# Substitutions in a minibinder designed against CheW

The target was CheW, an adaptor protein of bacterial chemotaxis, from an unclassified deltaproteobacterium. The sequence used may represent a single domain. Its site consisted mainly of β-strands and adjoining loops, faced by the first two helices of a 69-residue minibinder. All structures and binding effects described here were predicted by computer, and none was measured.

Target sequence: MLFLLFEIGSTRYCIEASQVVEVTPLLCLRTLPFAPPYVSGLMNYRGGIVPVIDLSVLLGQKPSRPFFSTRIVLVHFRGADKGTHILGLMAEKATETISRQEEDFKTTGIAIGEARFLGKVVSDERGMIQRLETGQMLPESVQRLLFADTREAV

Starting binder sequence: NEEEARRFFFRLLRRYDEYIDDPEELFELAFLAFRLHVAAENPDVDEEEARKKLRKWFEEYLKERRKRQ

In silico complex, binder last:
Amino acid sequence: MLFLLFEIGSTRYCIEASQVVEVTPLLCLRTLPFAPPYVSGLMNYRGGIVPVIDLSVLLGQKPSRPFFSTRIVLVHFRGADKGTHILGLMAEKATETISRQEEDFKTTGIAIGEARFLGKVVSDERGMIQRLETGQMLPESVQRLLFADTREAV
Amino acid sequence: NEEEARRFFFRLLRRYDEYIDDPEELFELAFLAFRLHVAAENPDVDEEEARKKLRKWFEEYLKERRKRQ
Repeated sequence: MLFLLFEIGSTRYCIEASQVVEVTPLLCLRTLPFAPPYVSGLMNYRGGIVPVIDLSVLLGQKPSRPFFSTRIVLVHFRGADKGTHILGLMAEKATETISRQEEDFKTTGIAIGEARFLGKVVSDERGMIQRLETGQMLPESVQRLLFADTREAV
Repeated sequence: NEEEARRFFFRLLRRYDEYIDDPEELFELAFLAFRLHVAAENPDVDEEEARKKLRKWFEEYLKERRKRQ
């Protein structure tokens, strides 16, 4: 299985490539008033509106730095409305891939309240990599805000 | 098939070329996007071999781009 690597602070994370719709450079986003701080804004993707969250802010850190290697990772997101949506994840150093099998991942046994979207872990020669589970990233109220008026692509 | 893959890579390059001036940065983003797109079909293709092939296609793209200017 292929995984996209990225960083939040000094910690490496991954998401399965099958969940990735596309990786884009940082784009200008339309800001959303009243959204939580980790909602960076909205982008136009193929004529549709896609909300973007900053993973650094979601984890209680400073905003992602605007480096070239900071990218928007568009992922499939299954909402509480049972609909399939596209969600943008802004993350630093979204530049590398790793190939691993499902069996390579181990359960951490660590439960953190805001970290419900953190899955199993794997290692390489540089240390640990934390897998992200996108389906539990957003409260239902935030999902209603972000996906209520999504326009169809033309 | 290889022809479809090459056309897809060229579409990625044309899209990112609008935002990225540095040729090396353009290649690296398009290479990553290509790898992620084909991961479901063949995730165990050697990264070095894939990079060599896509580097050749990138040089072809740059030649075609220069002719259009």

In the starting model, the binder's first helix lay near target E22 and L27, while its second ran from target F68 across V23 to L4 and A17. Each mutant was made from the current lead, initially the starting design, and compared with it. Residues belong to the binder unless marked as the target's.

## The helices along target V23

The first mutant was Y16M/E25I/L36I. Y16 had hydrogen-bonded to target E22 and the backbone of target V23, E25 had rested against target F68, and L36 against target L4 and A17. The predicted verdict was a severely impaired binder, and the lead was kept. No reliable bound arrangement emerged. Methionine lacks the tyrosine hydroxyl and β-branched isoleucine fills space differently from leucine, but the loss could not be assigned to any one substitution.

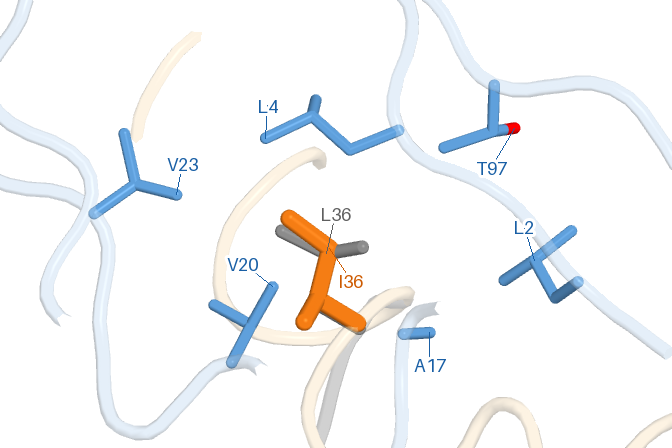
L36I, laid onto the earlier design's pose near target L4, A17 and V20, with the old side chain in gray, the new one in orange and target residues in blue. These views use one predicted model apiece and draw its polar contacts as dashes; some don't hold up in repeat predictions, and the text doesn't count them.

A33N replaced a second-helix alanine that had made no lasting contact with the target. In this mutant, the modelled interaction was greatly strengthened, and it became the current lead. N33 lay against target V23 and hydrogen-bonded to its backbone. An exposed strand edge offers backbone groups to a partner, and the short amide probably reached one that alanine could not satisfy.

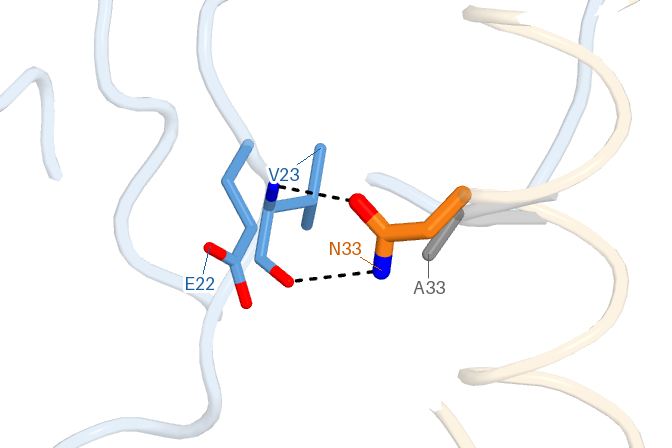
A33N beside target E22 and V23.

R15K/L32E altered both helices. R15 had packed and formed a salt bridge with target E22, close to the like charge of target R46, while L32 had contacted target L4, V23 and T95. The pair appeared to compromise predicted binding and was dropped. K15 kept the salt bridge. E32 still touched target V23 and T95 and paired with target R71, but lost target L4; L29 also gained contact with target T24. The new ion pair may not have repaid the cost of placing a carboxylate on a largely nonpolar patch, although R15K could have contributed.

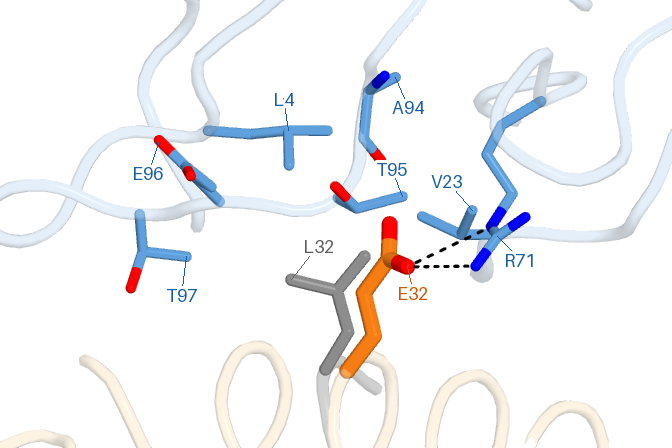
L32E among target L4, V23, R71 and T95.

Y19F removed the hydroxyl from a first-helix ring that had covered target P25 and L27. The result was an equivalent binder by prediction, so Y19 stayed. F19 kept contact with target L27 but not P25, and H37 lost a hydrogen bond to the backbone of target V21. Neither these contacts nor the hydroxyl seemed essential.

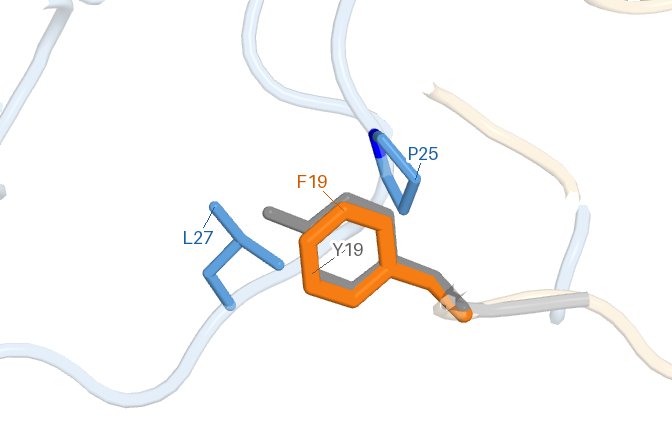
Y19F next to target P25 and L27.

L32W put the largest aromatic side chain where leucine had met target L4, V23 and T95. The computed interaction was drastically weakened, and the substitution was discarded. The mutant could not be placed on the target with confidence, plausibly because the rigid indole did not fit the space between helix and sheet.

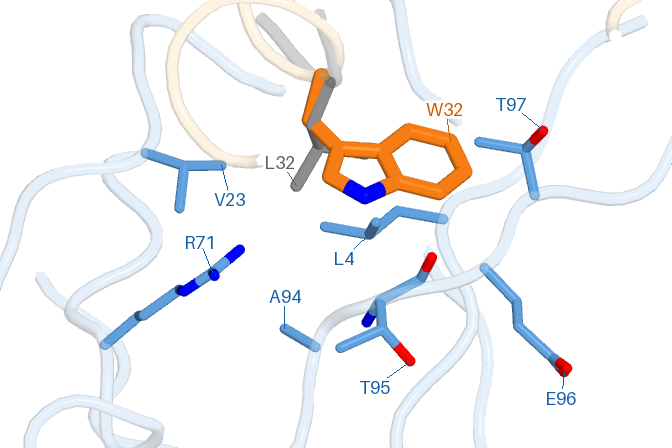
L32W with target L4, V23, R71 and T95.

Y19A/L32K/L36F changed the tyrosine over target P25 and L27, the leucine on target L4, V23 and T95, and the leucine on target L4 and A17. The combination appeared to compromise binding badly in the prediction and was not kept. No dependable complex was obtained. Losing a ring, adding a positive charge near target R71 and enlarging a packed side chain were all possible causes.

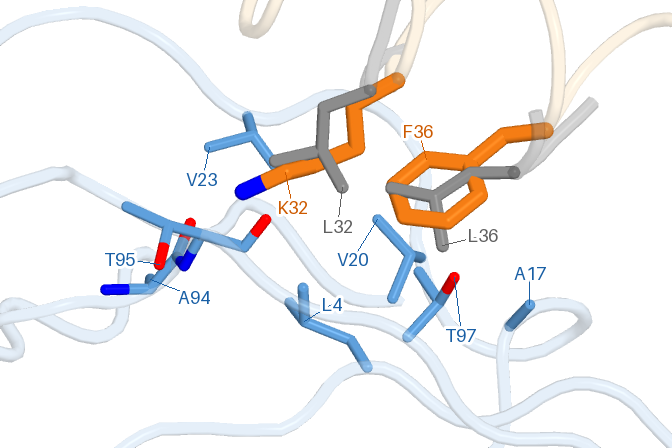
L36F and L32K facing target L4, A17, V23 and T95.

N33F exchanged the asparagine that had touched target V23 and bonded to its backbone. The modelled verdict was a much poorer binder, and N33 remained. The binding mode was uncertain. Phenylalanine cannot make the side-chain hydrogen bond and may have crowded the strand. With alanine also inferior, this position seemed to reward a compact polar group.

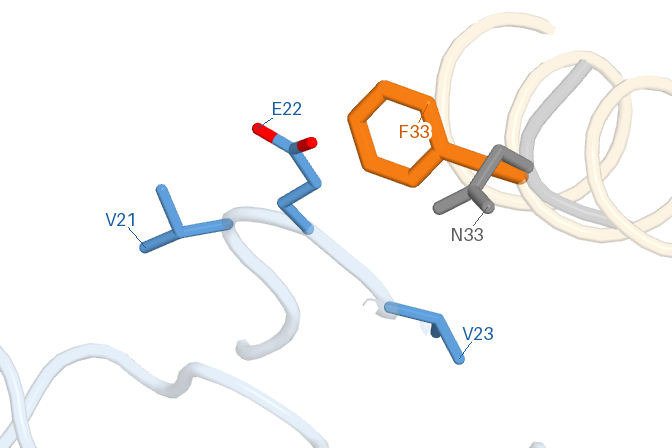
N33F alongside target V21, E22 and V23.

E25D/L36P shortened the glutamate against target F68 and replaced the leucine against target L4 and A17. The predicted interaction was sharply weakened, leaving the lead unchanged. No credible docking resulted. Proline lacks a backbone NH and may have distorted the second helix, though the shorter reach of aspartate was not tested separately.

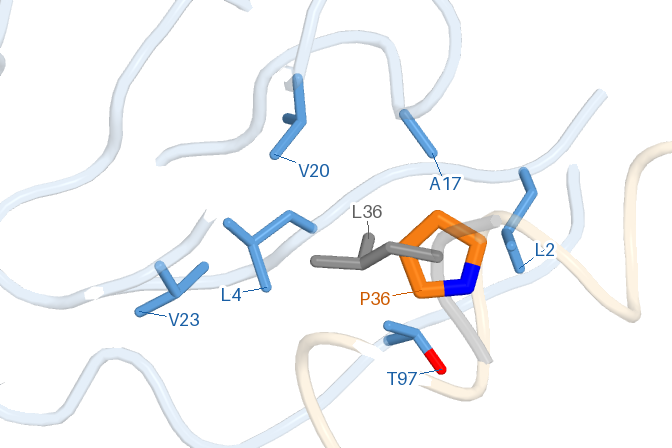
L36P near target L4, A17 and V20.

## Around target E22 and the neighboring strands

R15Y/R35A/L54N spanned all three helices. R15 had paired with target E22, R35 had only grazed target L2 and T97, and L54 had no persistent target contact. Together they appeared to compromise computed binding severely and were rejected. Y15 only brushed target E22, A35 made marginal contact with target L2, and N54 stayed off the interface. The missing salt bridge was one likely cost, and a polar residue at 54 might also have unsettled the binder's fold.

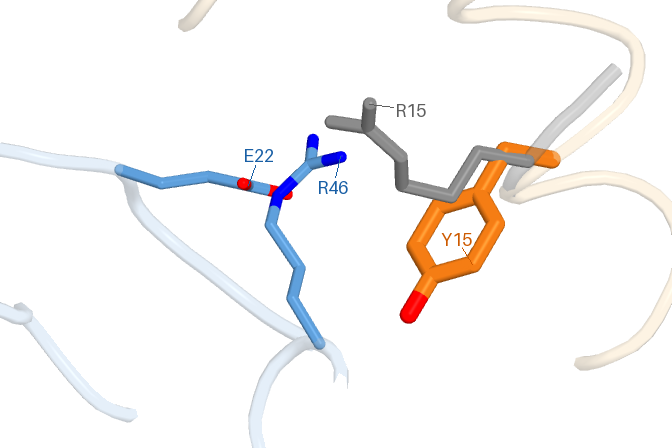
R15Y near target E22 and R46.

L32K/N33R/R35Q rewrote a stretch of the second helix. L32 had sat on target L4, V23 and T95, N33 had bonded to the backbone of target V23, and R35 had skimmed target L2 and T97. The prediction was a heavily impaired binder, which was set aside. Its position on the target could not be established. Long cations probably made poor replacements for a nonpolar leucine and a short amide, consistent with the earlier mutants at 32 and 33.

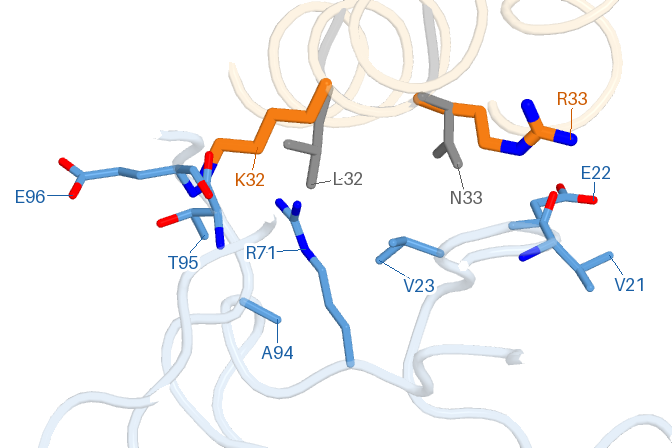
L32K and N33R, laid onto the earlier design's pose, near target E22, V23, R71 and T95.

R15Q/L29P replaced the arginine paired with target E22 and a second-helix leucine that had contacted target V23, P25 and R71. The modelled interaction was much weakened, and neither change was retained. Q15 offered target E22 a neutral hydrogen bond in place of the salt bridge, while P29 touched target F68 instead of leucine's partners. Lost charge pairing, lost packing and helix strain could each have mattered.

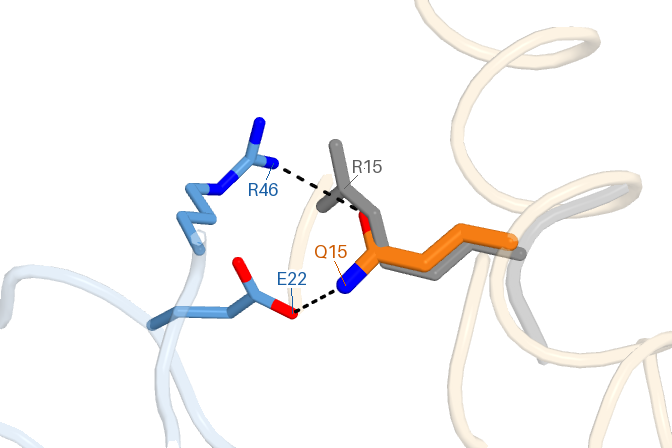
R15Q beside target E22 and R46.

R11D/L12R/H37K changed two first-helix residues without stable target contacts, along with the histidine bonded to the backbone of target V21. The set appeared to boost predicted binding, and all three entered the current lead. R12 packed against target E22 and formed a salt bridge with it, despite the nearby target R46. D11 and K37 made no consistent contact. The added ion pair was a possible explanation, but this mutant did not isolate it.

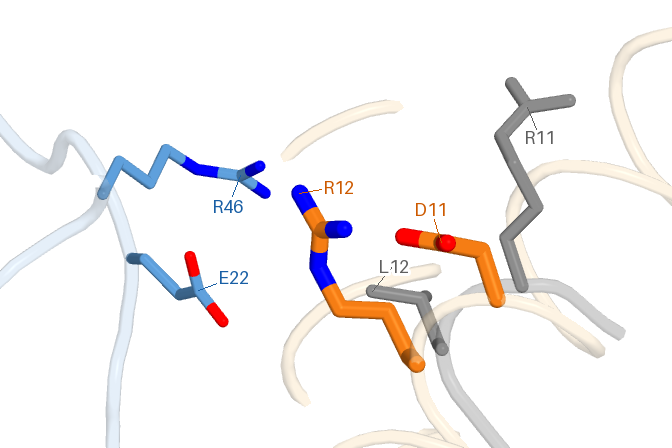
L12R and R11D with target E22 and R46.

## The rim at target L2 and the flanking helix contacts

R35V shortened a side chain that had only skirted target L2, T97 and S99. The computed verdict was an equivalent binder, and R35 was kept. V35 still lightly touched target L2 and T97. The position seemed peripheral, suggesting that the earlier mutants containing R35A and R35Q had suffered mainly from their other substitutions.

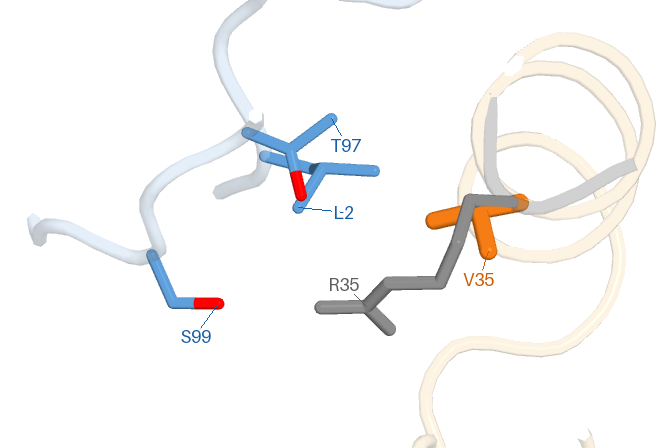
R35V near target L2, T97 and S99.

A39I/K67A replaced a second-helix alanine against target L2 and a third-helix lysine with no regular target contact. The predicted interaction was strengthened, and this mutant became the current lead. Neither new side chain engaged the target steadily. However, A40 now met target L2, L36 reached target T97, and K37 hydrogen-bonded to the backbone of target V20. The second helix may have settled differently, though the contacts did not show which substitution was responsible.

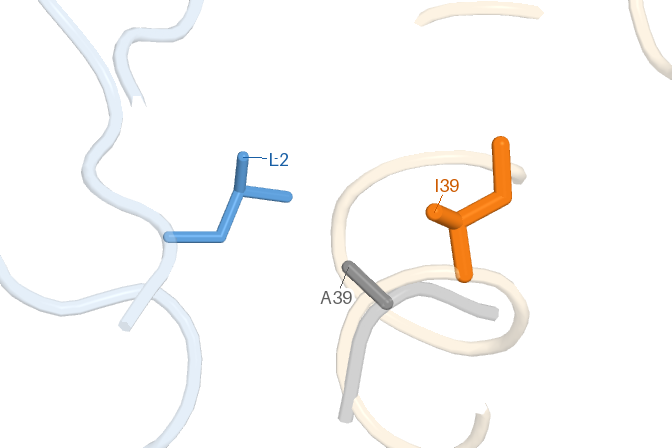
A39I beside target L2.

I20Q/L36F changed a loop isoleucine resting on target P25 and the leucine on target L4, A17 and T97. The pair appeared to compromise modelled binding greatly and was abandoned. Q20 touched target F68 and bonded to its backbone, while F36 added target L2 and V20 to leucine's partners. E25 paired with target R71, R35 met target L2, and K37 met target V21, but L32 lost target T95 and A40 lost target L2. The ring may have displaced the helix, or the loop's nonpolar contact may have been missed. The new contacts evidently did not compensate.

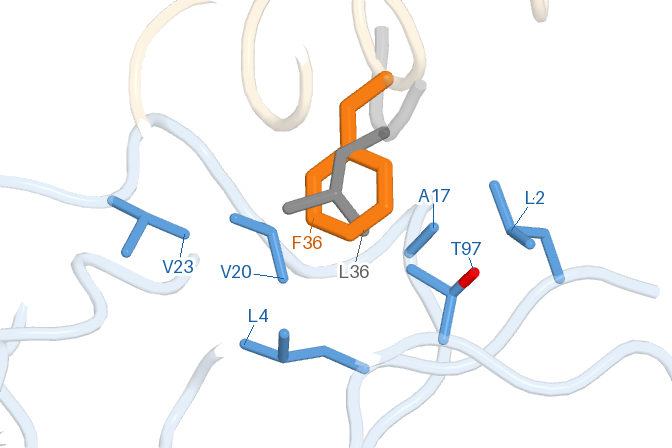
L36F among target L2, L4, A17, V20 and T97.

R12L/A40P reversed the substitution that had added a salt bridge to target E22 and replaced the alanine on target L2. The outcome was a comparable binder in the prediction, so the lead stood. L12 still packed against target E22, whereas P40 scarcely reached target L2. Y16 gained target T24 but lost its bond to the backbone of target V23, and Y19 lost target P25. Unless the effects cancelled, the R12 salt bridge was dispensable, casting doubt on it as the source of the earlier gain. Proline was perhaps tolerated because it lay near the helix end.

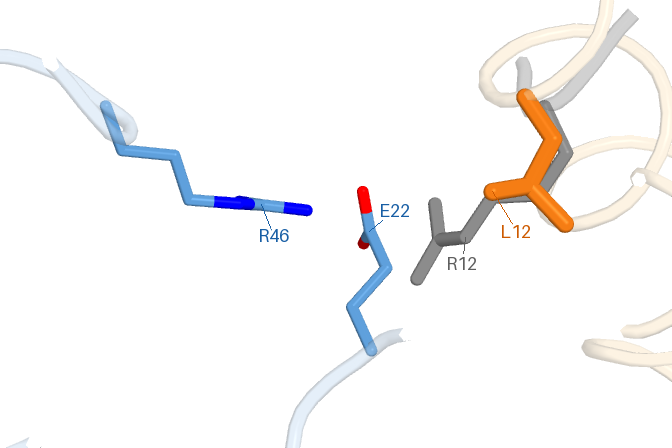
R12L next to target E22 and R46.

L29W/L32M replaced the leucine on target V23, P25 and R71 and the one on target L4, V23 and T95. The computed interaction was greatly weakened, and both leucines stayed. W29 added target T24 to the old contacts, and M32 traded target L4 for target R71. D11 paired with target R46, but I20 lost target P25 and L36 lost target T97. Tryptophan's bulk may have shifted the helix, and methionine may have fitted less well; their effects were not separable.

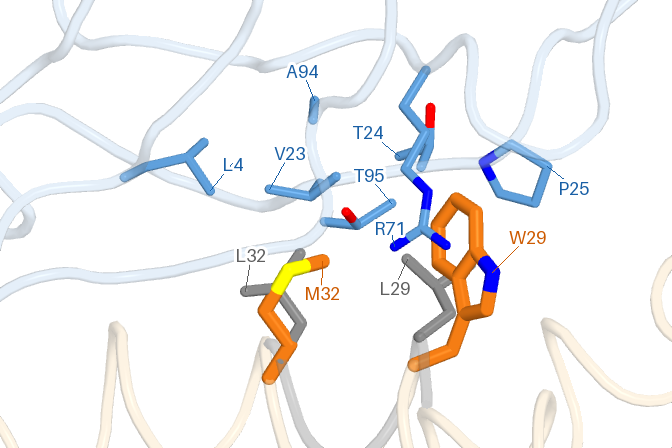
L32M and L29W against target L4, V23, P25, R71 and T95.

## The complex as a whole

The best design was the lead that emerged from A39I/K67A, carrying R11D/L12R/A33N/H37K/A39I/K67A in all. It was predicted to bind far better than the starting design, with a confidently modelled interface.

Final binder sequence: NEEEARRFFFDRLRRYDEYIDDPEELFELAFLNFRLKVIAENPDVDEEEARKKLRKWFEEYLKERRARQ

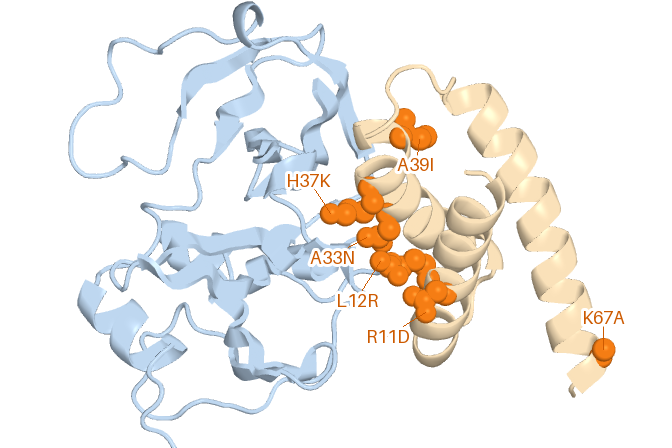
The whole final complex, with the target in pale blue, the binder in pale orange and side chains that differ from the start as orange spheres.

The predictions favored a closely fitted nonpolar helix face combined with hydrogen bonds to the target backbone. Leucines at 29, 32 and 36 covered the surface formed by target L4, A17, V23, P25 and T95. Asparagine at 33, bonded to the backbone of target V23, gave the only gain traceable to a single substitution. The favored designs also kept Y16 bonded to target E22, arginine at 15 paired with that same glutamate, and an aromatic ring at 19 over target L27. I20 and E25 flanked these contacts, against target P25 and F68 respectively. Positions 12, 35 and 40 looked more permissive.

The clearest changes to avoid were large aromatics at 32 and 33, each of which greatly weakened predicted binding by itself. Charges at 32, added bulk or proline at 29 and 36, and loss of the positive charge at 15 were also disfavored, although these were seen only in combinations. Across the series, the predictions favored preserving the fit of the central leucines over gaining extra contacts at its expense.